# Side-chain swaps in an antibody Fv against a Peronosporaceae polyprotein

The target was a polyprotein from the Peronosporaceae, or possibly one domain of it.

Target sequence: MTPRLHEFKMDAGTAMAKHLNAFDELVVGIQKLGEPVDEARQLVVLLNSLPAEYELISSIIENAKDITLTEVKEKLLKECERL

Starting Fv: VH: QVQLVESGPGRVKPSQTLSLTCTVSGDSISDYLSTWNWIRQPAGKELEWIGRIYGSGRTRYNPSLKSRVTISVDRSKNEFSLTLNSVTAADTAVYFCGRAYRSNHFDYWGQGTLVTVSS VL: AIQMTQSPSTLSASVGDRVTITCRASQDIKKYLAWYQQKPGKAPKLLIYDASTLQSGVPTRFSGSGSGTEFTLTISSLQPDDFASYYCQQYLLHSTFGRGTKVEIK

Co-folded model of the target and the binder:
């Protein structure tokens, strides 16, 4: 059974790099089952998975209409270091 | 083409719970690029954003109201709802539902419904 | 919280006048500002988003400018349909609105 993307959440105390790897593994697994997940959907799922301390960076990303998923992951890793 | 319609009781007694529903047509509540928002306006006063719900079911609330607010979706009816607990006269306002698409500004609004909190 | 200071609160003008309304943000909100028009008993209508982008179907006499902390809405030649209240909204974080500007017939 393909897990539903919107249920994906960041575990408490997890490093951002580990969370991003888990996200990538989830997406790869769903795509192996024949269900493509476009970049815009991946972005929304990833941002919705984040806890409250990422709220400001998430809001900035939500309003940046042309940002790529790669750029988002870089910004989240940098934000984790700042926190 | 997108339409939002608020519904619910026009009067609520103090200390009780305010409940409203927004019925959406012309768009899917589950669209992952859209968010579904509640905004209110007391008579002659500024607009206040209450909160939003994403197609995923995730919510974000105005910090000043967070302890009293719940927003939820009913995907089968294409509706989203507001629950505001422990109301006072300060909660009397016109309540609007609103859509934001790939941004957090509101491109479609319901017509609004007046909710009066009184004994 | 990001506070929006909108001025003036009331403005009297005649048809044909150039009208300017200002919003200031308590911190840098980049371009994440929208302008709305509201008539009595009606919902707000989106005019401008991202500080200066005109919403589809809105007359070109409306324009927006600014970034960072200071923003303006301009109506180049006021029409009878433009007598209304106008609100700015920041949407960088937790959406907040200005207190509004009522544009009245002189």

The site was mostly helical, running from a largely nonpolar patch around target Val44 to a stretch from Glu55 to Lys65 that mixed polar and aliphatic side chains. Residues were numbered sequentially along each chain, not by an antibody scheme. The structures and binding effects described here were predicted, and none was measured. Each mutant was built on, and compared with, the best design so far, called the parent.

## 1. Heavy Tyr32Lys

Heavy Tyr32, in CDR-H1, lay against target Ala40, Arg41 and Val44. With lysine in its place, predicted affinity was lower, and the parent was kept. The mutant could not be placed reliably on the target. Losing the ring and bringing a positive charge near Arg41 may both have hurt.

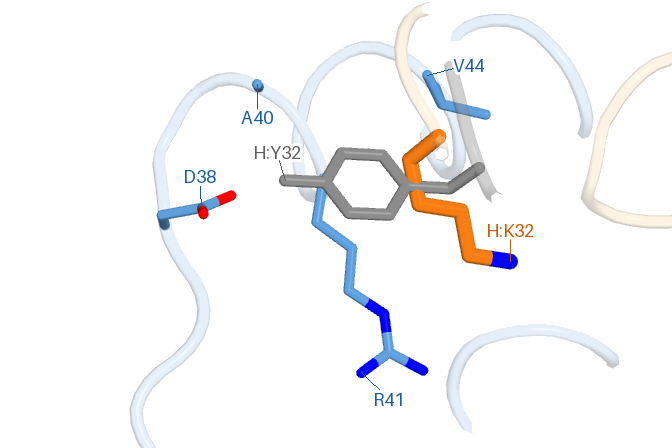
Heavy Tyr32Lys near target Ala40, Arg41 and Val44, with the old side chain in gray, the new one in orange and target residues in blue. The close-ups each come from a single predicted structure, whose polar contacts are dashed; the text counts only contacts that most of the models share.

## 2. Heavy Tyr32Asn

The same tyrosine was swapped for a small, neutral amide. This made the Fv a poorer predicted binder than the parent, which was retained. The binding geometry was again uncertain; asparagine presumably offered nothing to offset the ring's lost packing.

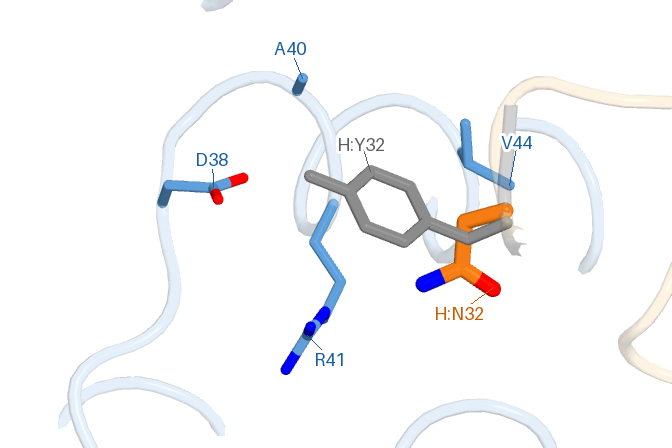
Heavy Tyr32Asn, laid onto the parent's pose, near target Ala40, Arg41 and Val44.

## 3. Heavy Tyr54Phe

Heavy Tyr54, in CDR-H2, rested on target Glu62 and hydrogen-bonded to it. Mutant and parent were predicted to bind about equally, so tyrosine stayed. Phenylalanine kept the packing without the hydrogen bond, suggesting that the hydroxyl added little.

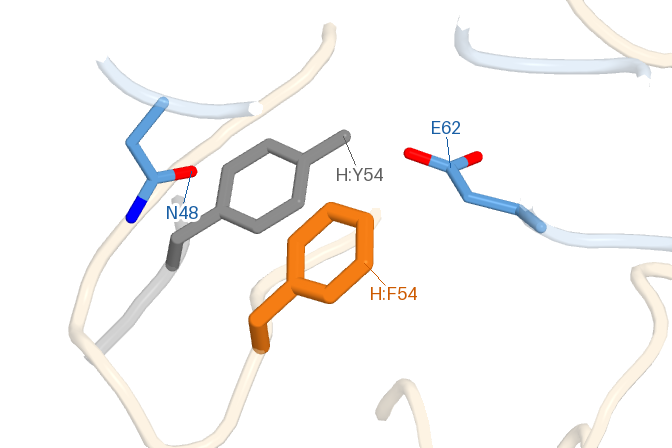
Heavy Tyr54Phe with target Asn48 and Glu62.

## 4. Heavy Tyr32Asp/light Tyr32Phe

Heavy Tyr32 covered target Ala40, Arg41 and Val44, while light Tyr32, in CDR-L1, touched target Asn63. The pair of swaps greatly improved predicted binding, and this mutant became the parent.

Heavy Asp32 met target Met1 and hydrogen-bonded to His6. Light Phe32 kept its contact with target Asn63 and reached Ile60, as did light Lys30. Heavy Asn104 gained a hydrogen bond to target Asn63, while heavy Arg58 and Arg102 lost bonds to target Asn48 and the Lys65 backbone, respectively. Better burial of Ile60 may have helped, but this comparison could not separate the swaps.

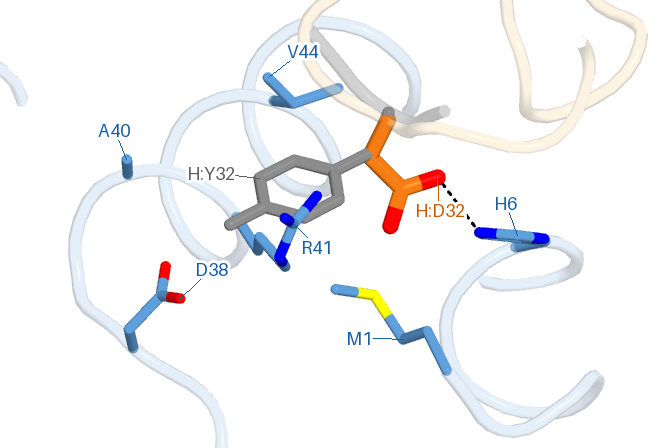
Heavy Tyr32Asp with target Met1, His6, Ala40, Arg41 and Val44.

## 5. Heavy Asp31Asn/Ser56Leu

Heavy Asp31 formed a salt bridge with target Arg41, and heavy Ser56 touched target His6 and hydrogen-bonded to Asn48. Once both were swapped, predicted affinity was higher, and both changes were carried forward.

Heavy Asn31 made no lasting contact, whereas heavy Leu56 settled on target Val44 and Val45. That hydrophobic packing plausibly outweighed the losses, which included the heavy Asp32 bond to target His6, although neither swap was tested alone.

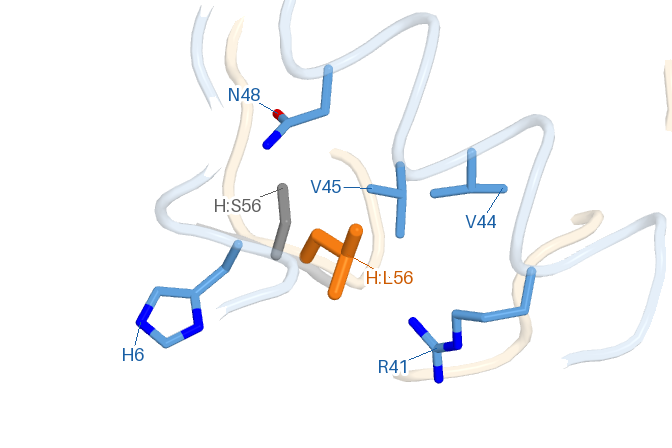
Heavy Ser56Leu with target His6, Val44, Val45 and Asn48.

## 6. Light Phe32Tyr

Light Phe32, which lay against target Ile60 and Asn63, regained its hydroxyl. This left the Fv far inferior to the parent in predicted binding, and phenylalanine was kept.

Tyrosine touched only target Asn63, and light Lys30 also lost Ile60. A polar hydroxyl apparently suited this nonpolar spot poorly, implying that light Phe32 had contributed to the gain in mutant 4.

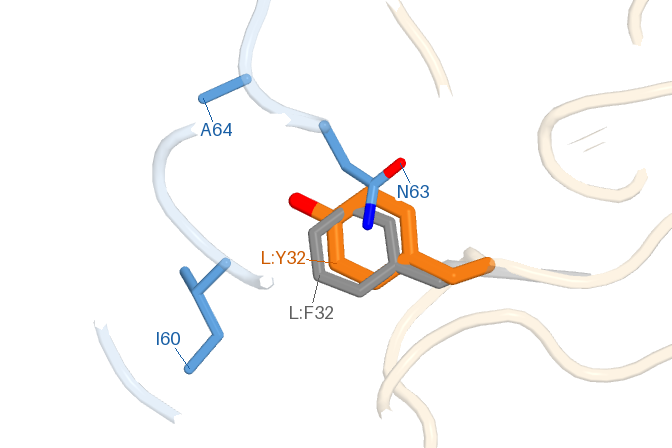
Light Phe32Tyr with target Ile60, Asn63 and Ala64.

## 7. Heavy Gly55Pro

Heavy Gly55, in CDR-H2, had no persistent contact with the target. The proline mutant was predicted to bind much more tightly and became the parent.

Heavy Pro55 packed against target Val44, heavy Leu56 reached target Asn48, and heavy Arg58 hydrogen-bonded to the target Leu50 backbone. Proline probably both added nonpolar surface and stiffened the loop in a shape that suited its neighbors.

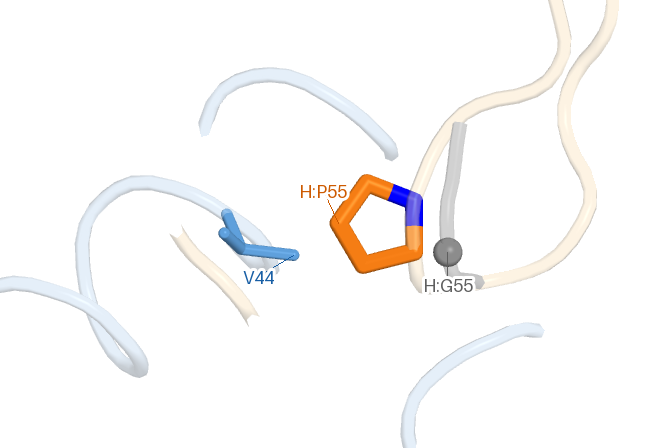
Heavy Gly55Pro beside target Val44.

## 8. Heavy Arg60Lys/Arg102Ile

Heavy Arg60 formed a salt bridge with target Glu55, and heavy Arg102, in CDR-H3, hydrogen-bonded to the target Lys65 backbone. Swapping both sharply reduced predicted binding, and the parent stood.

No dependable pose emerged. Lysine has a shorter reach than arginine and isoleucine's side chain cannot donate a hydrogen bond, so either swap could have been responsible.

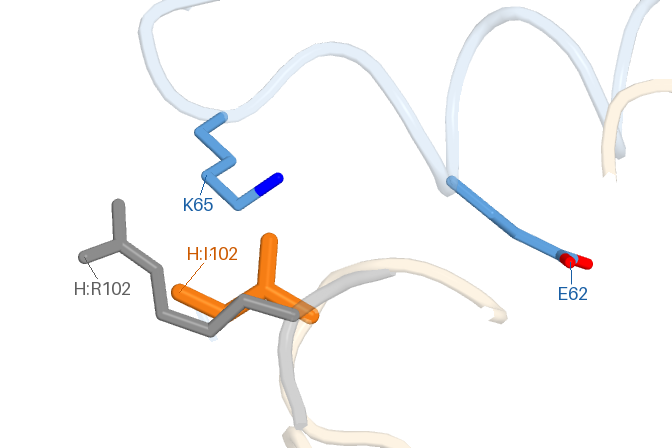
Heavy Arg102Ile, laid onto the parent's pose, with target Glu62 and Lys65.

## 9. Heavy Tyr54Trp/light Tyr91Arg

Heavy Tyr54 engaged target Glu62. Light Tyr91, in CDR-L3, lay against target Asn63 and hydrogen-bonded to it through its own backbone. With both swaps present, predicted affinity was far lower, and neither was kept.

Heavy Trp54 preserved the Glu62 contacts, and light Arg91 traded packing for another hydrogen bond to Asn63. Despite new polar contacts elsewhere, heavy Pro55 left target Val44 and heavy Arg58 lost the target Leu47 backbone, suggesting a displaced CDR-H2.

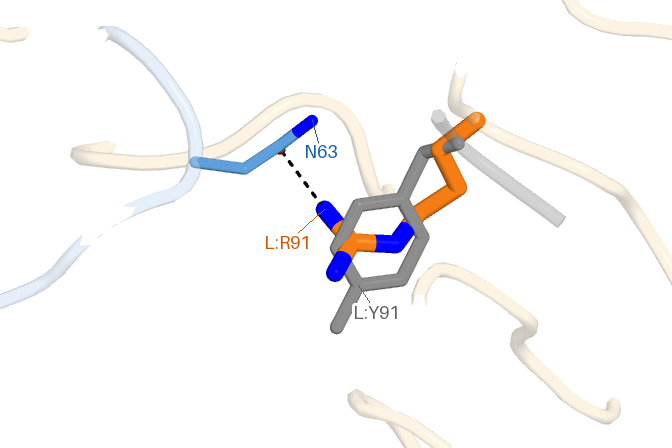
Light Tyr91Arg beside target Asn63.

## 10. Heavy Arg60Lys/light Leu93Met

Heavy Arg60 paired with target Glu55, and light Leu93 rested on target Glu55 and Leu56. The swaps made the Fv a weaker predicted binder than the parent and were dropped.

Light Met93 kept leucine's contacts, but heavy Lys60 only grazed target Glu55, Ser59 and Glu62. Light His94 also lost its bond to target Glu55, and light Leu92 left target Ile60. Positive charge alone seemed insufficient at heavy 60, though methionine may have shared the blame.

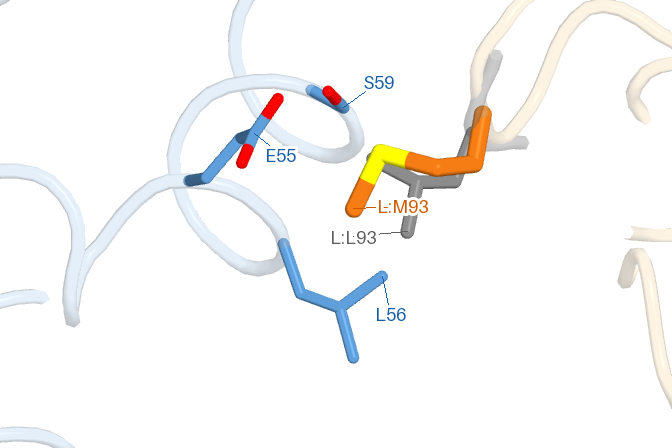
Light Leu93Met with target Glu55, Leu56 and Ser59.

## 11. Heavy Leu56Trp

Heavy Leu56 sat among target His6, Val44, Val45 and Asn48. The tryptophan mutant was predicted to bind much more weakly than the parent, so leucine stayed.

The indole reached target Met1 and Arg41 but gave up Val45 and Asn48, and heavy Pro55 lost target Val44. It was probably too large for the space leucine filled.

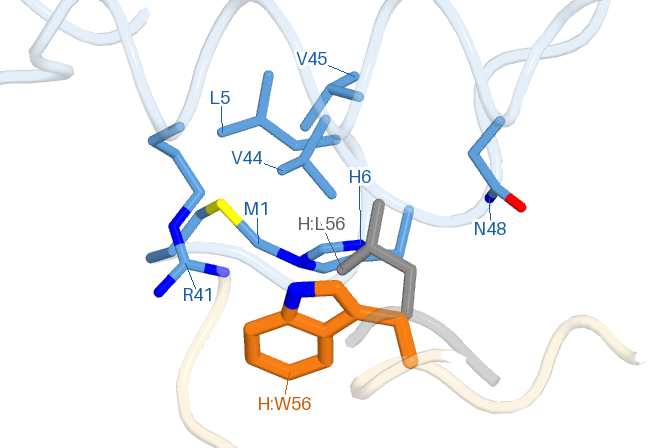
Heavy Leu56Trp with target Met1, His6, Arg41, Val44, Val45 and Asn48.

## 12. Heavy Pro55Gly/Arg102Asn

Heavy Pro55 touched target Val44, and heavy Arg102 bonded to the target Lys65 backbone. Together the swaps greatly reduced predicted binding, and the parent was retained.

Heavy Gly55 made no stable contact, and heavy Asn102 merely brushed target Glu62 and Lys65. Given mutant 7, removing proline could have explained the drop by itself, leaving the cost of asparagine uncertain.

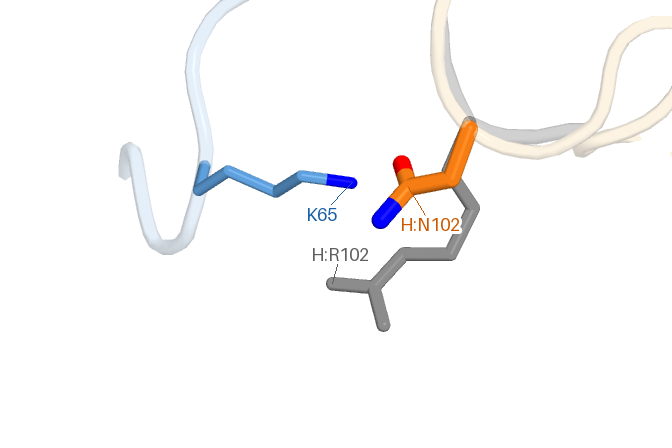
Heavy Arg102Asn beside target Lys65.

## 13. Heavy Tyr54Arg/light Leu93Ala

Heavy Tyr54 contacted target Glu62, and light Leu93 contacted target Glu55 and Leu56. With arginine and alanine in their places, predicted affinity fell steeply, and both were discarded. The complex could not be modelled with confidence, so lost packing at either position remained only a possible cause.

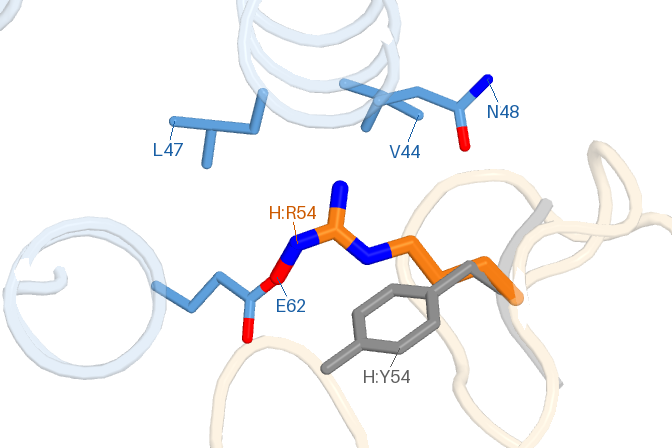
Heavy Tyr54Arg with target Val44, Leu47, Asn48 and Glu62.

## 14. Heavy Tyr54Trp/light Asp50Thr

Heavy Tyr54 lay on target Glu62, while light Asp50, in CDR-L2, formed a salt bridge with target Lys65. The swaps left the Fv inferior to the parent in predicted binding and were not adopted.

Heavy Trp54 touched Glu62 without a hydrogen bond, and light Thr50 made no lasting contact. As in mutant 9, heavy Pro55 lost target Val44, hinting that tryptophan crowded the loop. The missing salt bridge may have added to the cost.

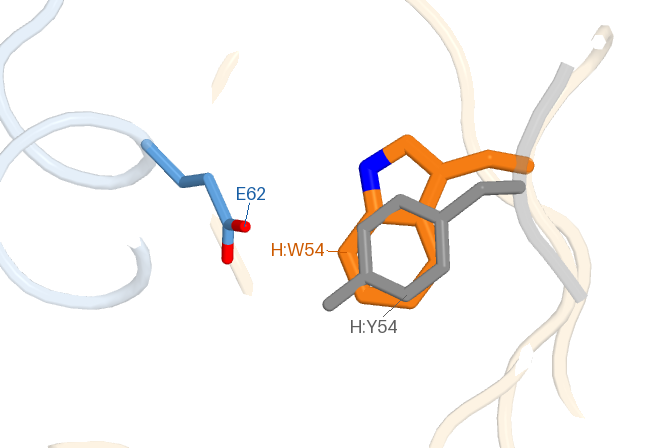
Heavy Tyr54Trp beside target Glu62.

## 15. Heavy Asn104Arg

Heavy Asn104, in CDR-H3, hydrogen-bonded to target Glu62 and, through its backbone, to Asn63, which it also packed against. The arginine mutant was predicted to bind far more weakly, and asparagine was kept.

Heavy Arg104 bonded to the target Asn63 backbone but not to Glu62, which heavy Ser103 engaged instead. The salt bridge between light Asp50 and target Lys65 disappeared. A long cationic side chain probably disrupted this compact polar network.

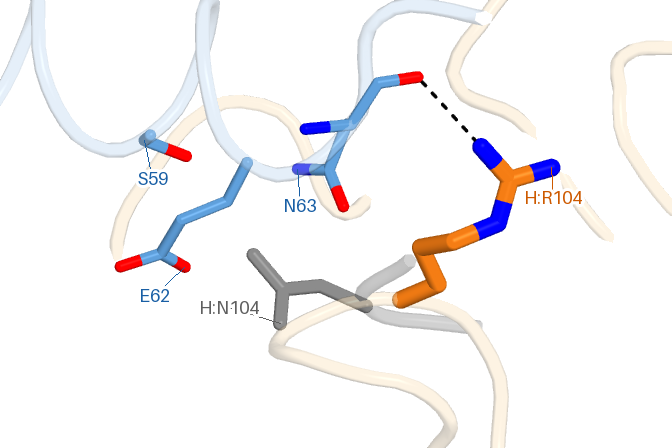
Heavy Asn104Arg with target Ser59, Glu62 and Asn63.

## 16. Heavy Asp32Thr/Tyr54Arg

In this parent, heavy Asp32 lay near target Asp38, touched Arg41 and Val44, and formed a salt bridge with Arg41. Heavy Tyr54 engaged target Glu62. The two swaps markedly reduced predicted binding, and the parent stood.

Heavy Thr32 kept the packing but not the salt bridge. Heavy Arg54 paired with target Glu62 and touched Val44, while heavy Pro55 and Leu56 both lost that valine. The new charge pairing apparently could not repay these losses, though the swaps were not separated.

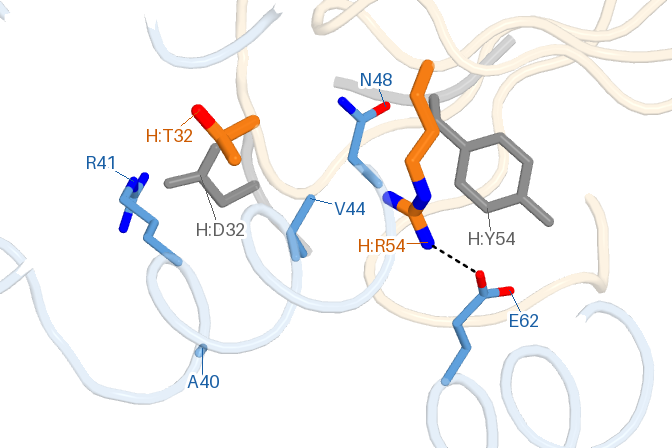
Heavy Asp32Thr/Tyr54Arg with target Ala40, Arg41, Val44, Asn48 and Glu62.

## Preferences of the target

The best design was mutant 7, carrying heavy Asp31Asn/Tyr32Asp/Gly55Pro/Ser56Leu and light Tyr32Phe. It had a confidently modelled interface and was predicted to bind far better than the starting Fv.

Final Fv: VH: QVQLVESGPGRVKPSQTLSLTCTVSGDSISNDLSTWNWIRQPAGKELEWIGRIYPLGRTRYNPSLKSRVTISVDRSKNEFSLTLNSVTAADTAVYFCGRAYRSNHFDYWGQGTLVTVSS VL: AIQMTQSPSTLSASVGDRVTITCRASQDIKKFLAWYQQKPGKAPKLLIYDASTLQSGVPTRFSGSGSGTEFTLTISSLQPDDFASYYCQQYLLHSTFGRGTKVEIK

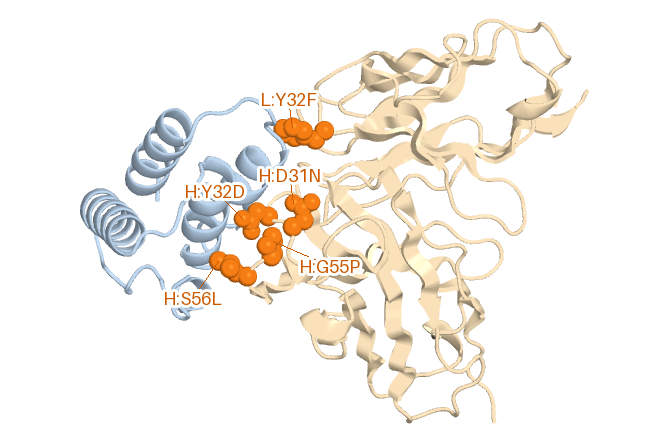
The final complex, with the target in pale blue, the binder in pale orange and side chains that differ from the start as orange spheres.

The predictions favored well-fitted nonpolar side chains at two spots: heavy Pro55 and Leu56 over the target Val44/Val45 patch, and light Phe32 against target Ile60. Heavy 54 accepted tyrosine or, on the starting design, phenylalanine, and heavy 104 favored compact asparagine beside target Glu62 and Asn63.

Less certainly, since the relevant swaps came in pairs, the predictions favored charged partners around the site: heavy Asp32 for target Arg41, heavy Arg60 for target Glu55, and light Asp50 and heavy Arg102 for target Lys65. Heavy Arg58 bonded to the target backbone around Asn48, and light residues 91 to 94 lined the target's Glu55 to Asn63 stretch.

The predictions disfavored a hydroxyl on light 32, lysine or asparagine at heavy 32, glycine at heavy 55, tryptophan at heavy 56 and arginine at heavy 104. Every mutant with tryptophan or arginine at heavy 54, or lysine at heavy 60, also fared worse. New polar contacts did not rescue predicted binding when CDR-H2 lost packing on target Val44.